Side-chain swaps in a minibinder against prefoldin subunit beta

A lone tyrosine, the only one in the chain, marked the binding site on prefoldin subunit beta from the DPANN group of archaea. It lay on a short strand beside long helices that mixed leucines with glutamines and glutamates. No binding was measured for this work, and every structure and outcome was a computed prediction.

The target sequence was: MENISPEVVQEMQVLEQNLQNILMQKQAFSLELNEVINAMNEASKSEGDIYKIVGQVMLKSNKDSIVKELEEKKKIAEIRIVSMEKQEALLESKAKELREEGRKQLLDKKE

The starting minibinder, of 89 residues, was: MTFIIVFSPPKDPSSPEAYIKEVKKSLVEAIASRFDQRRDELLAFARETGSEEARRSTSQQLREQREQALRYADNVDSFAQQFARERSS

Here is the predicted structure of the unmutated complex.
């Protein structure tokens, strides 16, 4: 660590921050996905008039319309989660390269 | 974020008073169930991640979700009255 360039150390710190941000974004999309899945389950149980209640707003709707809307939201959330997973993998790969660069710098200085 | 509740009012109320009572009960149960689910998901995330940033974010989100659930609960009477008005002949 003492023999590793400040640039590598700084870059590792930035990567750790970016990884934490991606994990929190992925969690946010996971919460949205679960909300959509729960709403779809409630809609599938209904046989009569259906209402969508969001915050202070209540809207009359129907089963077919609600399910179509929710299926699209589900697909979007799943795509966003996959995108976050890909970004996470890229940052983890870069972190591996930076750790190897740091190890190489340490070994070179021992010479 | 806001809860999304898909709701279908009772089909066969014995009286207007029974209808309103059943609607209120169902809304309260839906709100409580959604809050509990989100709380469990947030706590699992904090446990699995283990970072200070995840714990702080989880604490903040739990507070926000509790406030949101309370706002839904404050609106239960209003929603029940709206259902009663729309159902009336």
């Amino acid at each position: 660590m003492e023999n590793i360039s400040p640039e590598v150390v700084q870059e590792m710190q930035v990567l750790e921050q970016n990884l934490q941000n991606i994990l929190m974004q992925k969690q946010a999309f996971s919460l949205e996905l679960n909300e959509v899945i729960n709403a779809m389950n409630e809609a599938s149980k209904s046989e009569g008039d259906i209402y969508k209640i969001v915050g202070q707003v209540m809207l009359k709707s129907n089963k077919d319309s609600i399910v179509k809307e929710l299926e699209e939201k589900k697909k979007i959330a799943e795509i966003r989660i996959v995108s976050m997973e890909k970004q996470e993998a890229l940052l983890e790969s870069k972190a591996k390269e930076l750790r190897e660069e740091g190890r190489k710098q340490l070994l070179d200085k021992k010479e | 974020m806001t809860f999304i509740i898909v709701f279908s009012p009772p089909k066969d109320p014995s009286s207007p008073e029974a209808y309103i009572k059943e609607v209120k009960k169902s809304l309260v149960e839906a709100i409580a169930s959604r809050f509990d689910q989100r709380r469990d998901e947030l706590l699992a995330f904090a446990r699995e991640t283990g970072s200070e940033e995840a714990r702080r974010s989880t604490s903040q989100q739990l507070r926000e979700q509790r406030e949101q659930a309370l706002r839904y609960a404050d609106n239960v009477d209003s929603f029940a009255q709206q259902f009663a008005r729309e159902r009336s002949s």

At the outset, the binder's Ile5 and Phe7 paired through their backbones with the target's Ile53 and Tyr51. The binder's first helix lay along the target helix bearing Gln27, Leu31 and Glu35, while its second ran from the target's Gln20 to the strand region around Met58. Each mutant was made from, and compared with, the best design so far, termed the template.

The swap of Arg34 to Asn, in the first helix, gave what was probably a worse binder. Arginine had formed a salt bridge with the target's Glu35 and rested against its Asn38, whereas the short, neutral asparagine only grazed Glu35. This acidic spot seemed to call for both reach and positive charge, and the template was retained.

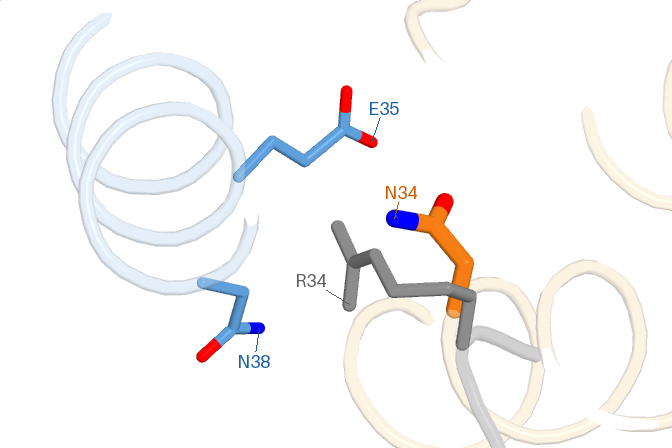
Arg34 to Asn near the target's Glu35 and Asn38, with the old side chain gray, the new one orange and target residues blue. These views use one predicted model apiece and draw its polar contacts as dashes; a bond that most other predictions lack is treated as absent in the text.

With Glu53 to Arg, in the second helix, the predicted association with the target improved. Glutamate had simply leaned on the target's Gln20. Arginine formed salt bridges with the target's Glu16 and Glu92, lay against Leu19 and Gln20, and made a backbone hydrogen bond to the latter. Reversing the charge had plausibly turned an acidic neighbourhood to advantage, and this mutant became the template.

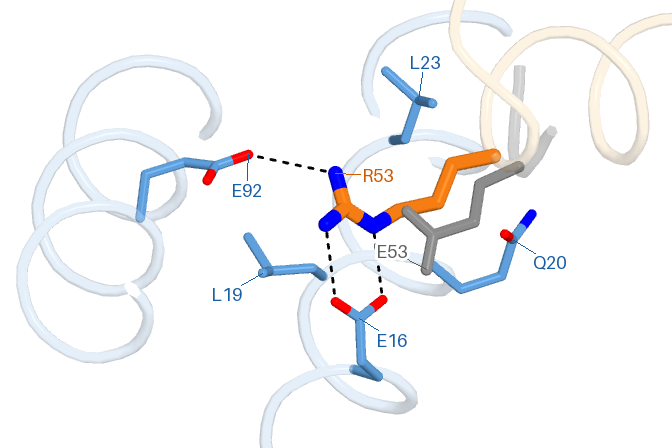
Glu53 to Arg among the target's Glu16, Leu19, Gln20 and Glu92, with the old binder laid onto the new pose.

When Ile5 to Thr was introduced into the strand, the template remained the better predicted binder. Isoleucine had made a backbone hydrogen bond with the target's Tyr51 and a side-chain contact with its Ile53. Threonine paired with the backbone of Ile53 instead, without the side-chain contact. Its smaller, more polar side chain may have covered this hydrophobic neighbour less well.

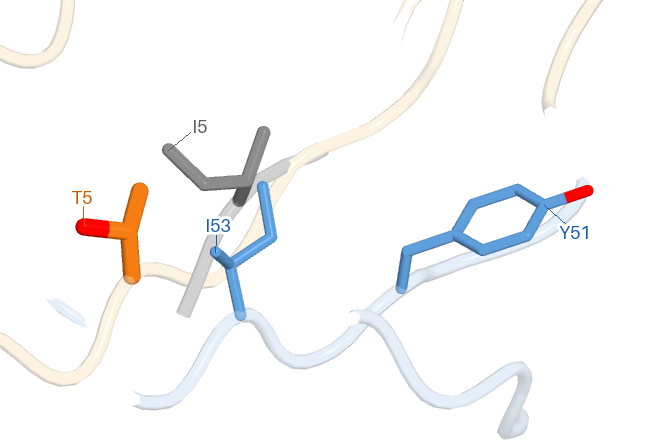
Ile5 to Thr beside the target's Tyr51 and Ile53.

I read the pair Phe7 to Val and Ser57 to Gly as a loss for predicted binding. In the strand, the phenylalanine's contact with the target's Tyr51 gave way to backbone pairing with that residue. In the second helix, glycine lacked the serine's hydrogen bond to the target's Gln27 and scarcely reached its Met24. Glycine also tends to destabilise helices, but either swap could have been responsible, and neither was kept.

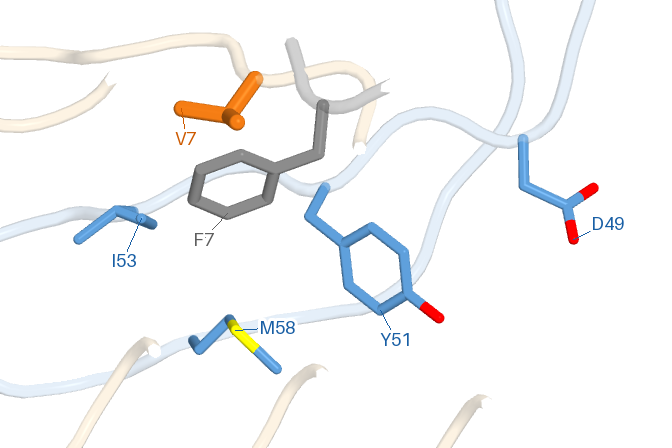
Phe7 to Val near the target's Tyr51 and Ile53.

Applied to the first helix, Glu41 to Ser was predicted to be neutral for binding. Glutamate had lain against the target's Asn34, while serine merely brushed Asn34 and Leu31. New contacts appeared elsewhere, including a salt bridge from the binder's Arg56 to the target's Glu16. Either these compensated or the glutamate had contributed little, and the template was unchanged.

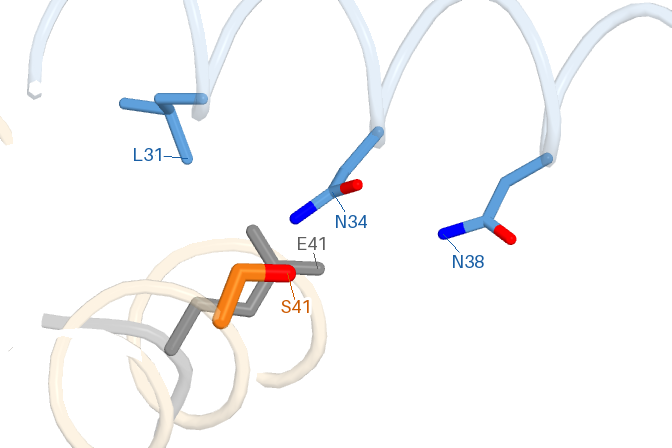
Glu41 to Ser facing the target's Leu31, Asn34 and Asn38.

In the Ile4 to Phe mutant, the modelled interaction was preserved. From the loop preceding the strand, isoleucine had touched the target's Ala39 and Lys52. The ring kept Lys52 and exchanged Ala39 for Glu69, Leu70 and Lys73. There was evidently room for a larger hydrophobic group but no clear reward, so isoleucine stayed.

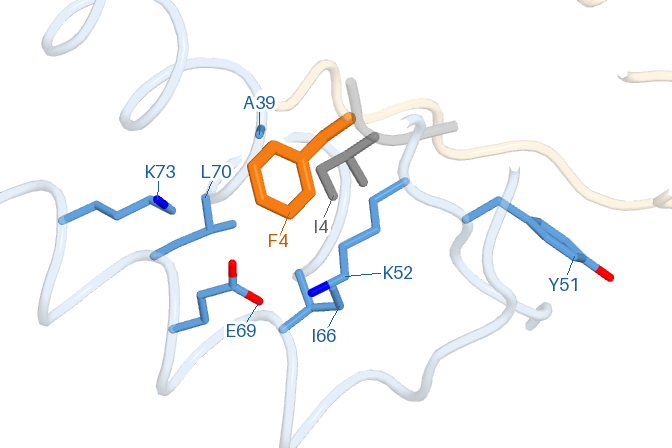
Ile4 to Phe among the target's Ala39, Lys52, Glu69, Leu70 and Lys73.

Combining Gln61 to Trp with Phe83 to Trp, both in the second helix, gave what was probably a far worse binder. The glutamine had rested on the target's Gln27, and the phenylalanine on its Tyr51 and Met58. The mutant could not be placed reliably on the target, so its contacts were unknown. Crowding by one or both large rings was a possible cause, and both were discarded.

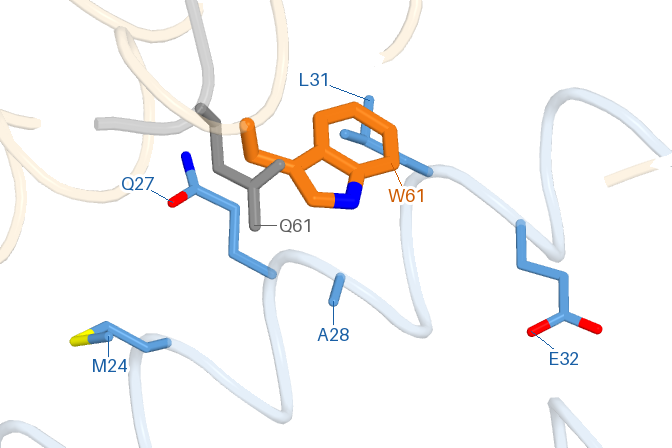
Gln61 to Trp near the target's Gln27 and Leu31, with the mutant laid onto the earlier design's pose.

With Thr58 to Val, also in the second helix, the predicted association held. Valine resembles threonine in shape but has no hydroxyl, and the hydrogen bond to the target's Gln27 disappeared with no lasting contact in its place. Meanwhile the binder's Phe3 and Arg34 gained contacts with the target's Glu35. The lost bond appeared dispensable, although the template was not replaced.

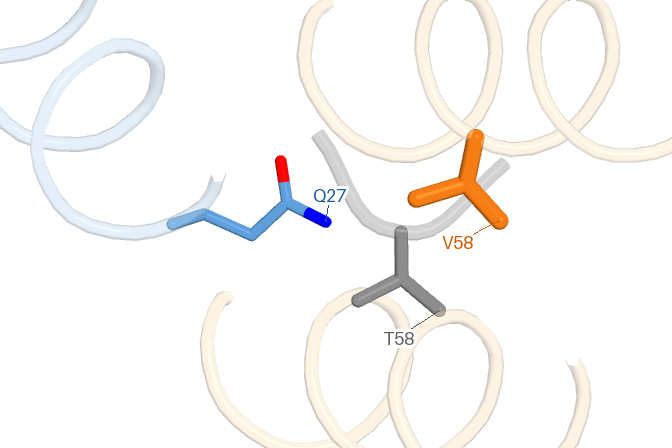
Thr58 to Val beside the target's Gln27.

Once Tyr72 to Leu and Phe83 to Ile were made together, the template was outperformed in predicted binding. Both lay in the second helix, facing the target's strand region. Tyrosine had touched the target's Ile53, whereas leucine lay against its Gln56 and made a backbone hydrogen bond to it. Isoleucine kept the phenylalanine's contacts with the target's Tyr51 and Met58. Compact aliphatic groups may have let the helix settle more comfortably, though neither swap could be credited alone. Both were carried forward.

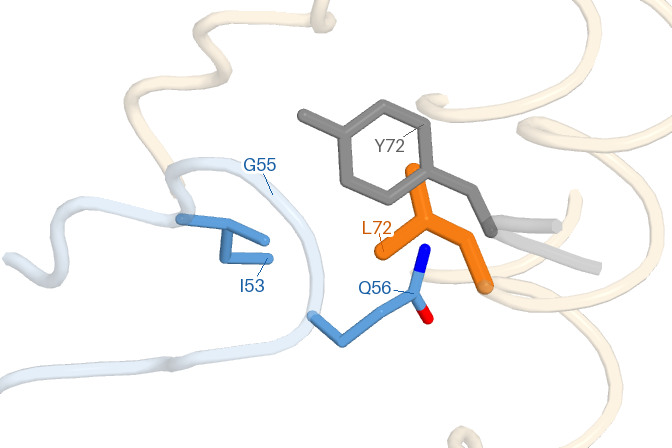
Tyr72 to Leu near the target's Ile53, Gly55 and Gln56.

I judged Phe7 to Leu with Phe79 to Val to be of no consequence for predicted binding. Leucine maintained the backbone pairing with the target's Tyr51, which requires no ring. In the second helix, valine kept the phenylalanine's contact with the target's Met58 but no longer reached its Ile53. The binder's Ile4 gained contacts while its Val6 lost some, and the pair was not adopted.

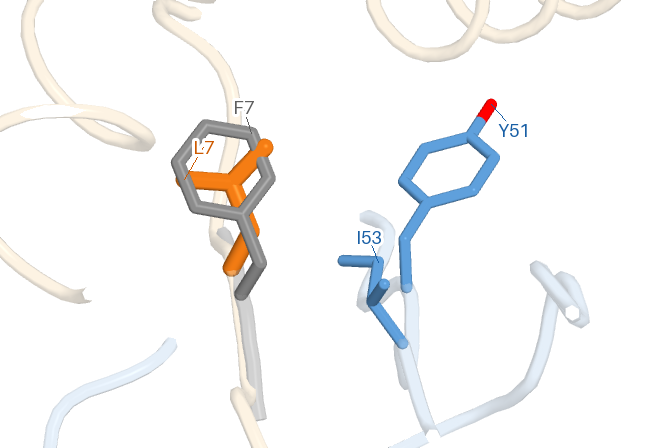
Phe7 to Leu beside the target's Tyr51 and Ile53.

Applied to the second helix, Asn75 to Leu was expected to leave binding much as it was. A hydrogen bond to the target's Gln56 became a nonpolar contact, and the binder's Leu72 lost its hold on that residue. Glutamine offers both an amide and a short hydrocarbon stretch, which might explain why either partner served. Asparagine was retained.

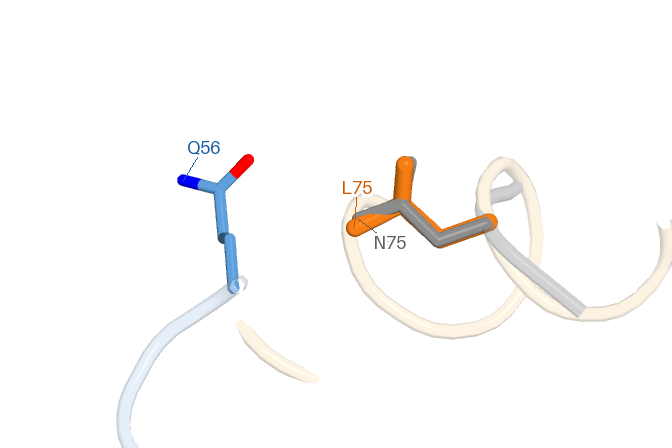
Asn75 to Leu next to the target's Gln56.

In the Glu41 to Phe mutant, the modelled interaction was strengthened. In this template the glutamate had touched the target's Leu31 and Asn34 and hydrogen-bonded to the latter. The ring gave up that bond but spread across Ser30, Leu31 and Asn34, and the binder's Met1 and Phe3 gained contacts on the same target helix. Since serine had earlier been neutral here, the benefit probably came from covering the surface around Leu31 rather than from removing a charge. This mutant became the template.

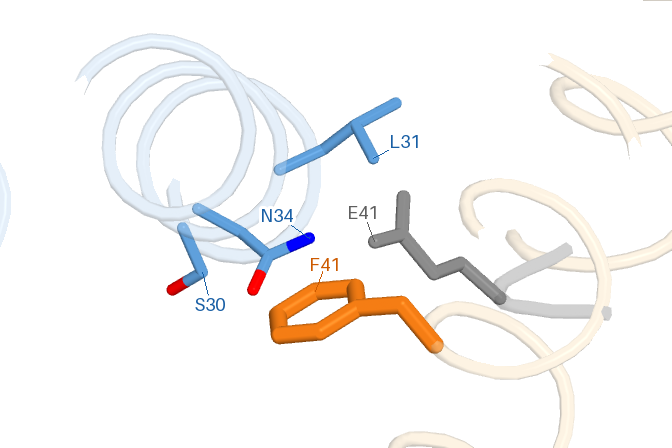
Glu41 to Phe against the target's Ser30, Leu31 and Asn34.

The swap of Arg56 to Gln, in the second helix, probably made a worse binder. Arginine had lain along the target's Gln20 and hydrogen-bonded to it, but glutamine hardly made contact. The binder's Ser57, Glu86 and Ser88 also lost contacts. Polarity without the length or charge of arginine seemed insufficient, and the swap was dropped.

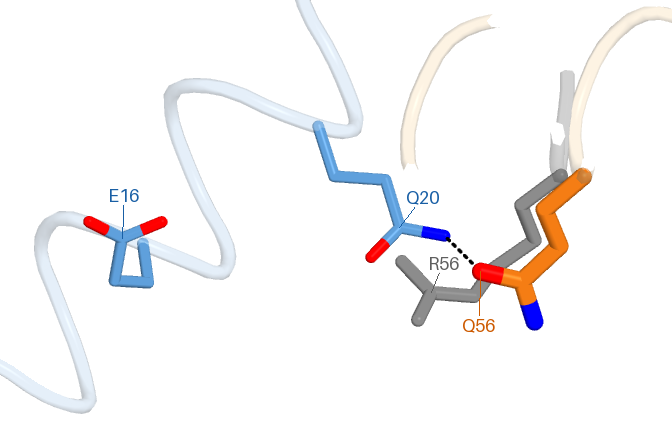
Arg56 to Gln near the target's Glu16 and Gln20.

With the binder's Arg53 to Tyr, the predicted association deteriorated. Tyrosine still touched the target's Gln20, but the salt bridges to Glu16 and Glu92 and the contact with Leu19 were gone, as was the hydrogen bond from the binder's Arg56 to Gln20. Arginine had now surpassed both an acidic and an aromatic residue here, suggesting that its positive charge mattered, and it was kept.

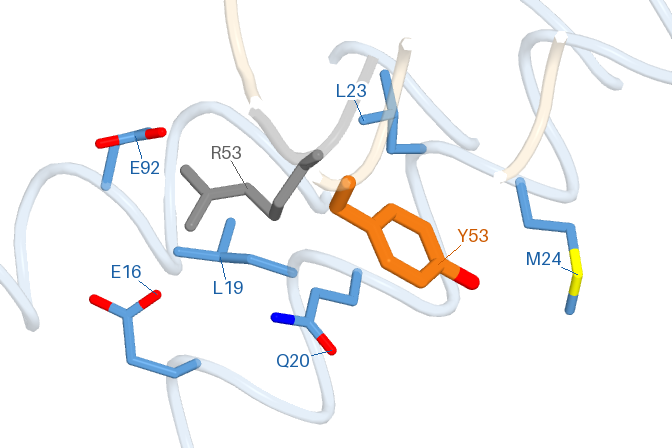
Arg53 to Tyr among the target's Glu16, Leu19, Gln20 and Glu92.

When Ser8 to His and Gln65 to His were combined, the template was by far the better predicted binder. In the loop after the strand, a hydrogen bond to the target's Ser46 was replaced by simple contact with Ser46 and Ile50. His65, in the second helix, met the target's Leu31 more fully than glutamine had. The binder's Met1 and Phe3 also shifted, with Phe3 leaving the target's Leu31 and Glu32. The added bulk may have displaced this terminal segment, but the two swaps were not separated.

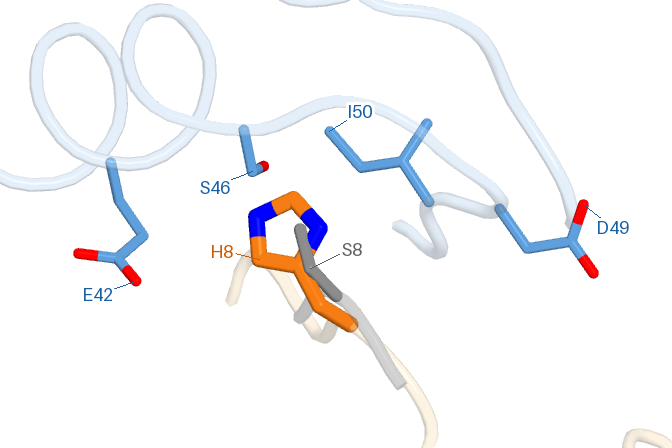
Ser8 to His near the target's Ser46, Asp49 and Ile50.

I took Pro9 to Lys with Arg56 to Leu to be a large loss for predicted binding. Lysine kept the proline's contacts with the target's Asp49 and Tyr51 and added a salt bridge to Asp49. Leucine, like glutamine before it, lacked the arginine's hydrogen bond and scarcely reached the target's Gln20, while the binder's Met1 and Phe3 lost helical contacts. Removing the arginine probably contributed, and the loop may also have missed the rigidity of proline. The template stood.

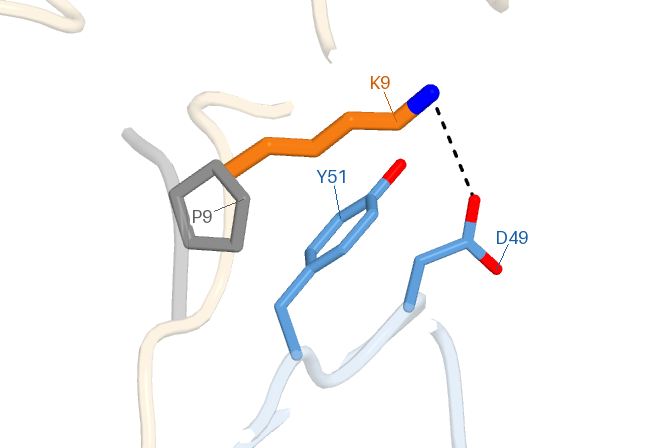
Pro9 to Lys beside the target's Asp49 and Tyr51.

Applied together, Phe45 to Thr and Ser57 to Gln were predicted to be severely detrimental. In the first helix, threonine kept the ring's contact with the target's Gln27 but lost its Leu23. In the second, glutamine stayed against the target's Met24 without the serine's hydrogen bond to Gln27. The binder's Phe3 again left the target helix. Uncovering Leu23 and enlarging a small interfacial residue were both plausible costs, and neither swap was kept.

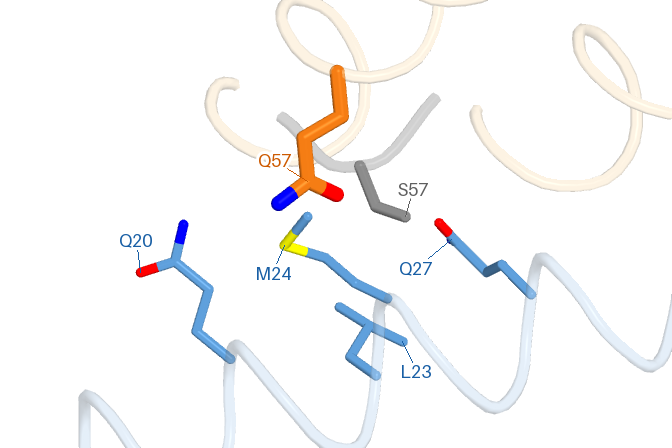
Ser57 to Gln near the target's Leu23, Met24 and Gln27.

In the Ile4 to Arg mutant, the modelled interaction was weakened. Isoleucine had nestled among the target's Lys52, Val54, Glu69, Leu70 and Lys73. Arginine formed a salt bridge with Glu69, but lost Val54 and Leu70 and brought its charge close to both lysines. Because phenylalanine had been tolerated, repulsion and lost hydrophobic contact were likelier explanations than size, and isoleucine stayed.

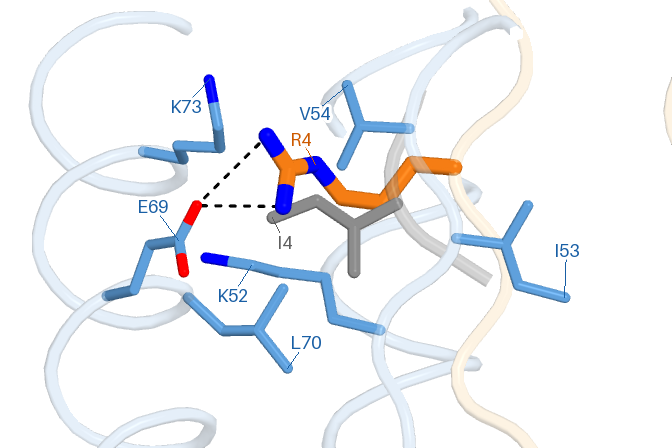
Ile4 to Arg among the target's Lys52, Val54, Glu69, Leu70 and Lys73.

The swap of Ile5 to Gln was probably a neutral change, and was not adopted. Backbone pairing with the target's Ile53 survived, while the side-chain contact with it was lost. Threonine had given up the same contact in an earlier template and fared worse, so that loss alone could not explain the threonine result. The contacts did not account for the difference.

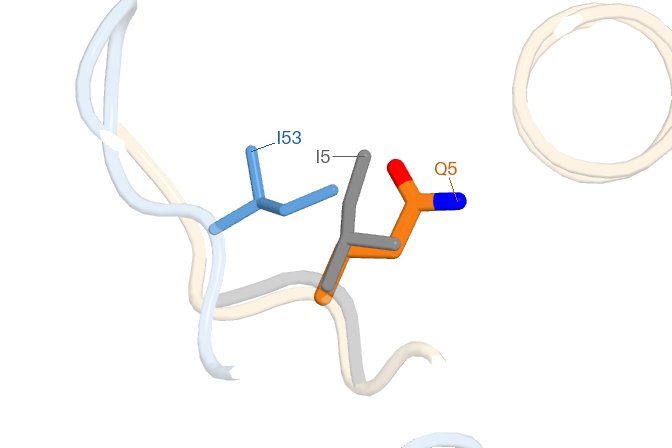
Ile5 to Gln beside the target's Ile53.

The best design overall therefore carried Glu41 to Phe, Glu53 to Arg, Tyr72 to Leu and Phe83 to Ile. It was predicted to bind far better than the starting design, with a confidently modelled interface.

Its sequence was: MTFIIVFSPPKDPSSPEAYIKEVKKSLVEAIASRFDQRRDFLLAFARETGSERARRSTSQQLREQREQALRLADNVDSFAQQIARERSS

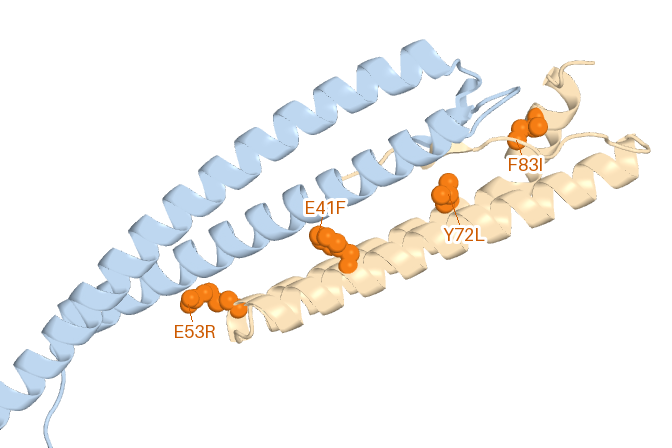
The whole final complex, with the target pale blue, the binder pale orange and the side chains that differ from the start as orange spheres.

Taken together, the predictions favored a binder that paired its strand, at positions 5 and 7, with the target's Ile53 and Tyr51 while gripping the neighbouring helix. Along that helix they favored arginine at binder position 53 for Glu16 and Glu92, at 56 for Gln20 and at 34 for Glu35, with phenylalanine at 41 over Leu31. They also favored a hydrophobic residue at binder position 4, near the target's Val54 and Leu70, and leucine at 72 together with isoleucine at 83 against the strand region. The binder's Ser8, Pro9, Phe45 and Ser57 seemed worth preserving, although each was altered only as part of a pair, whereas positions 58 and 75 were more permissive.

The changes to avoid, on these predictions, were replacing those arginines with neutral residues, placing threonine at binder position 5, installing tryptophans at both 61 and 83, and putting a positive charge at 4, where a new salt bridge came with the target's lysines close by.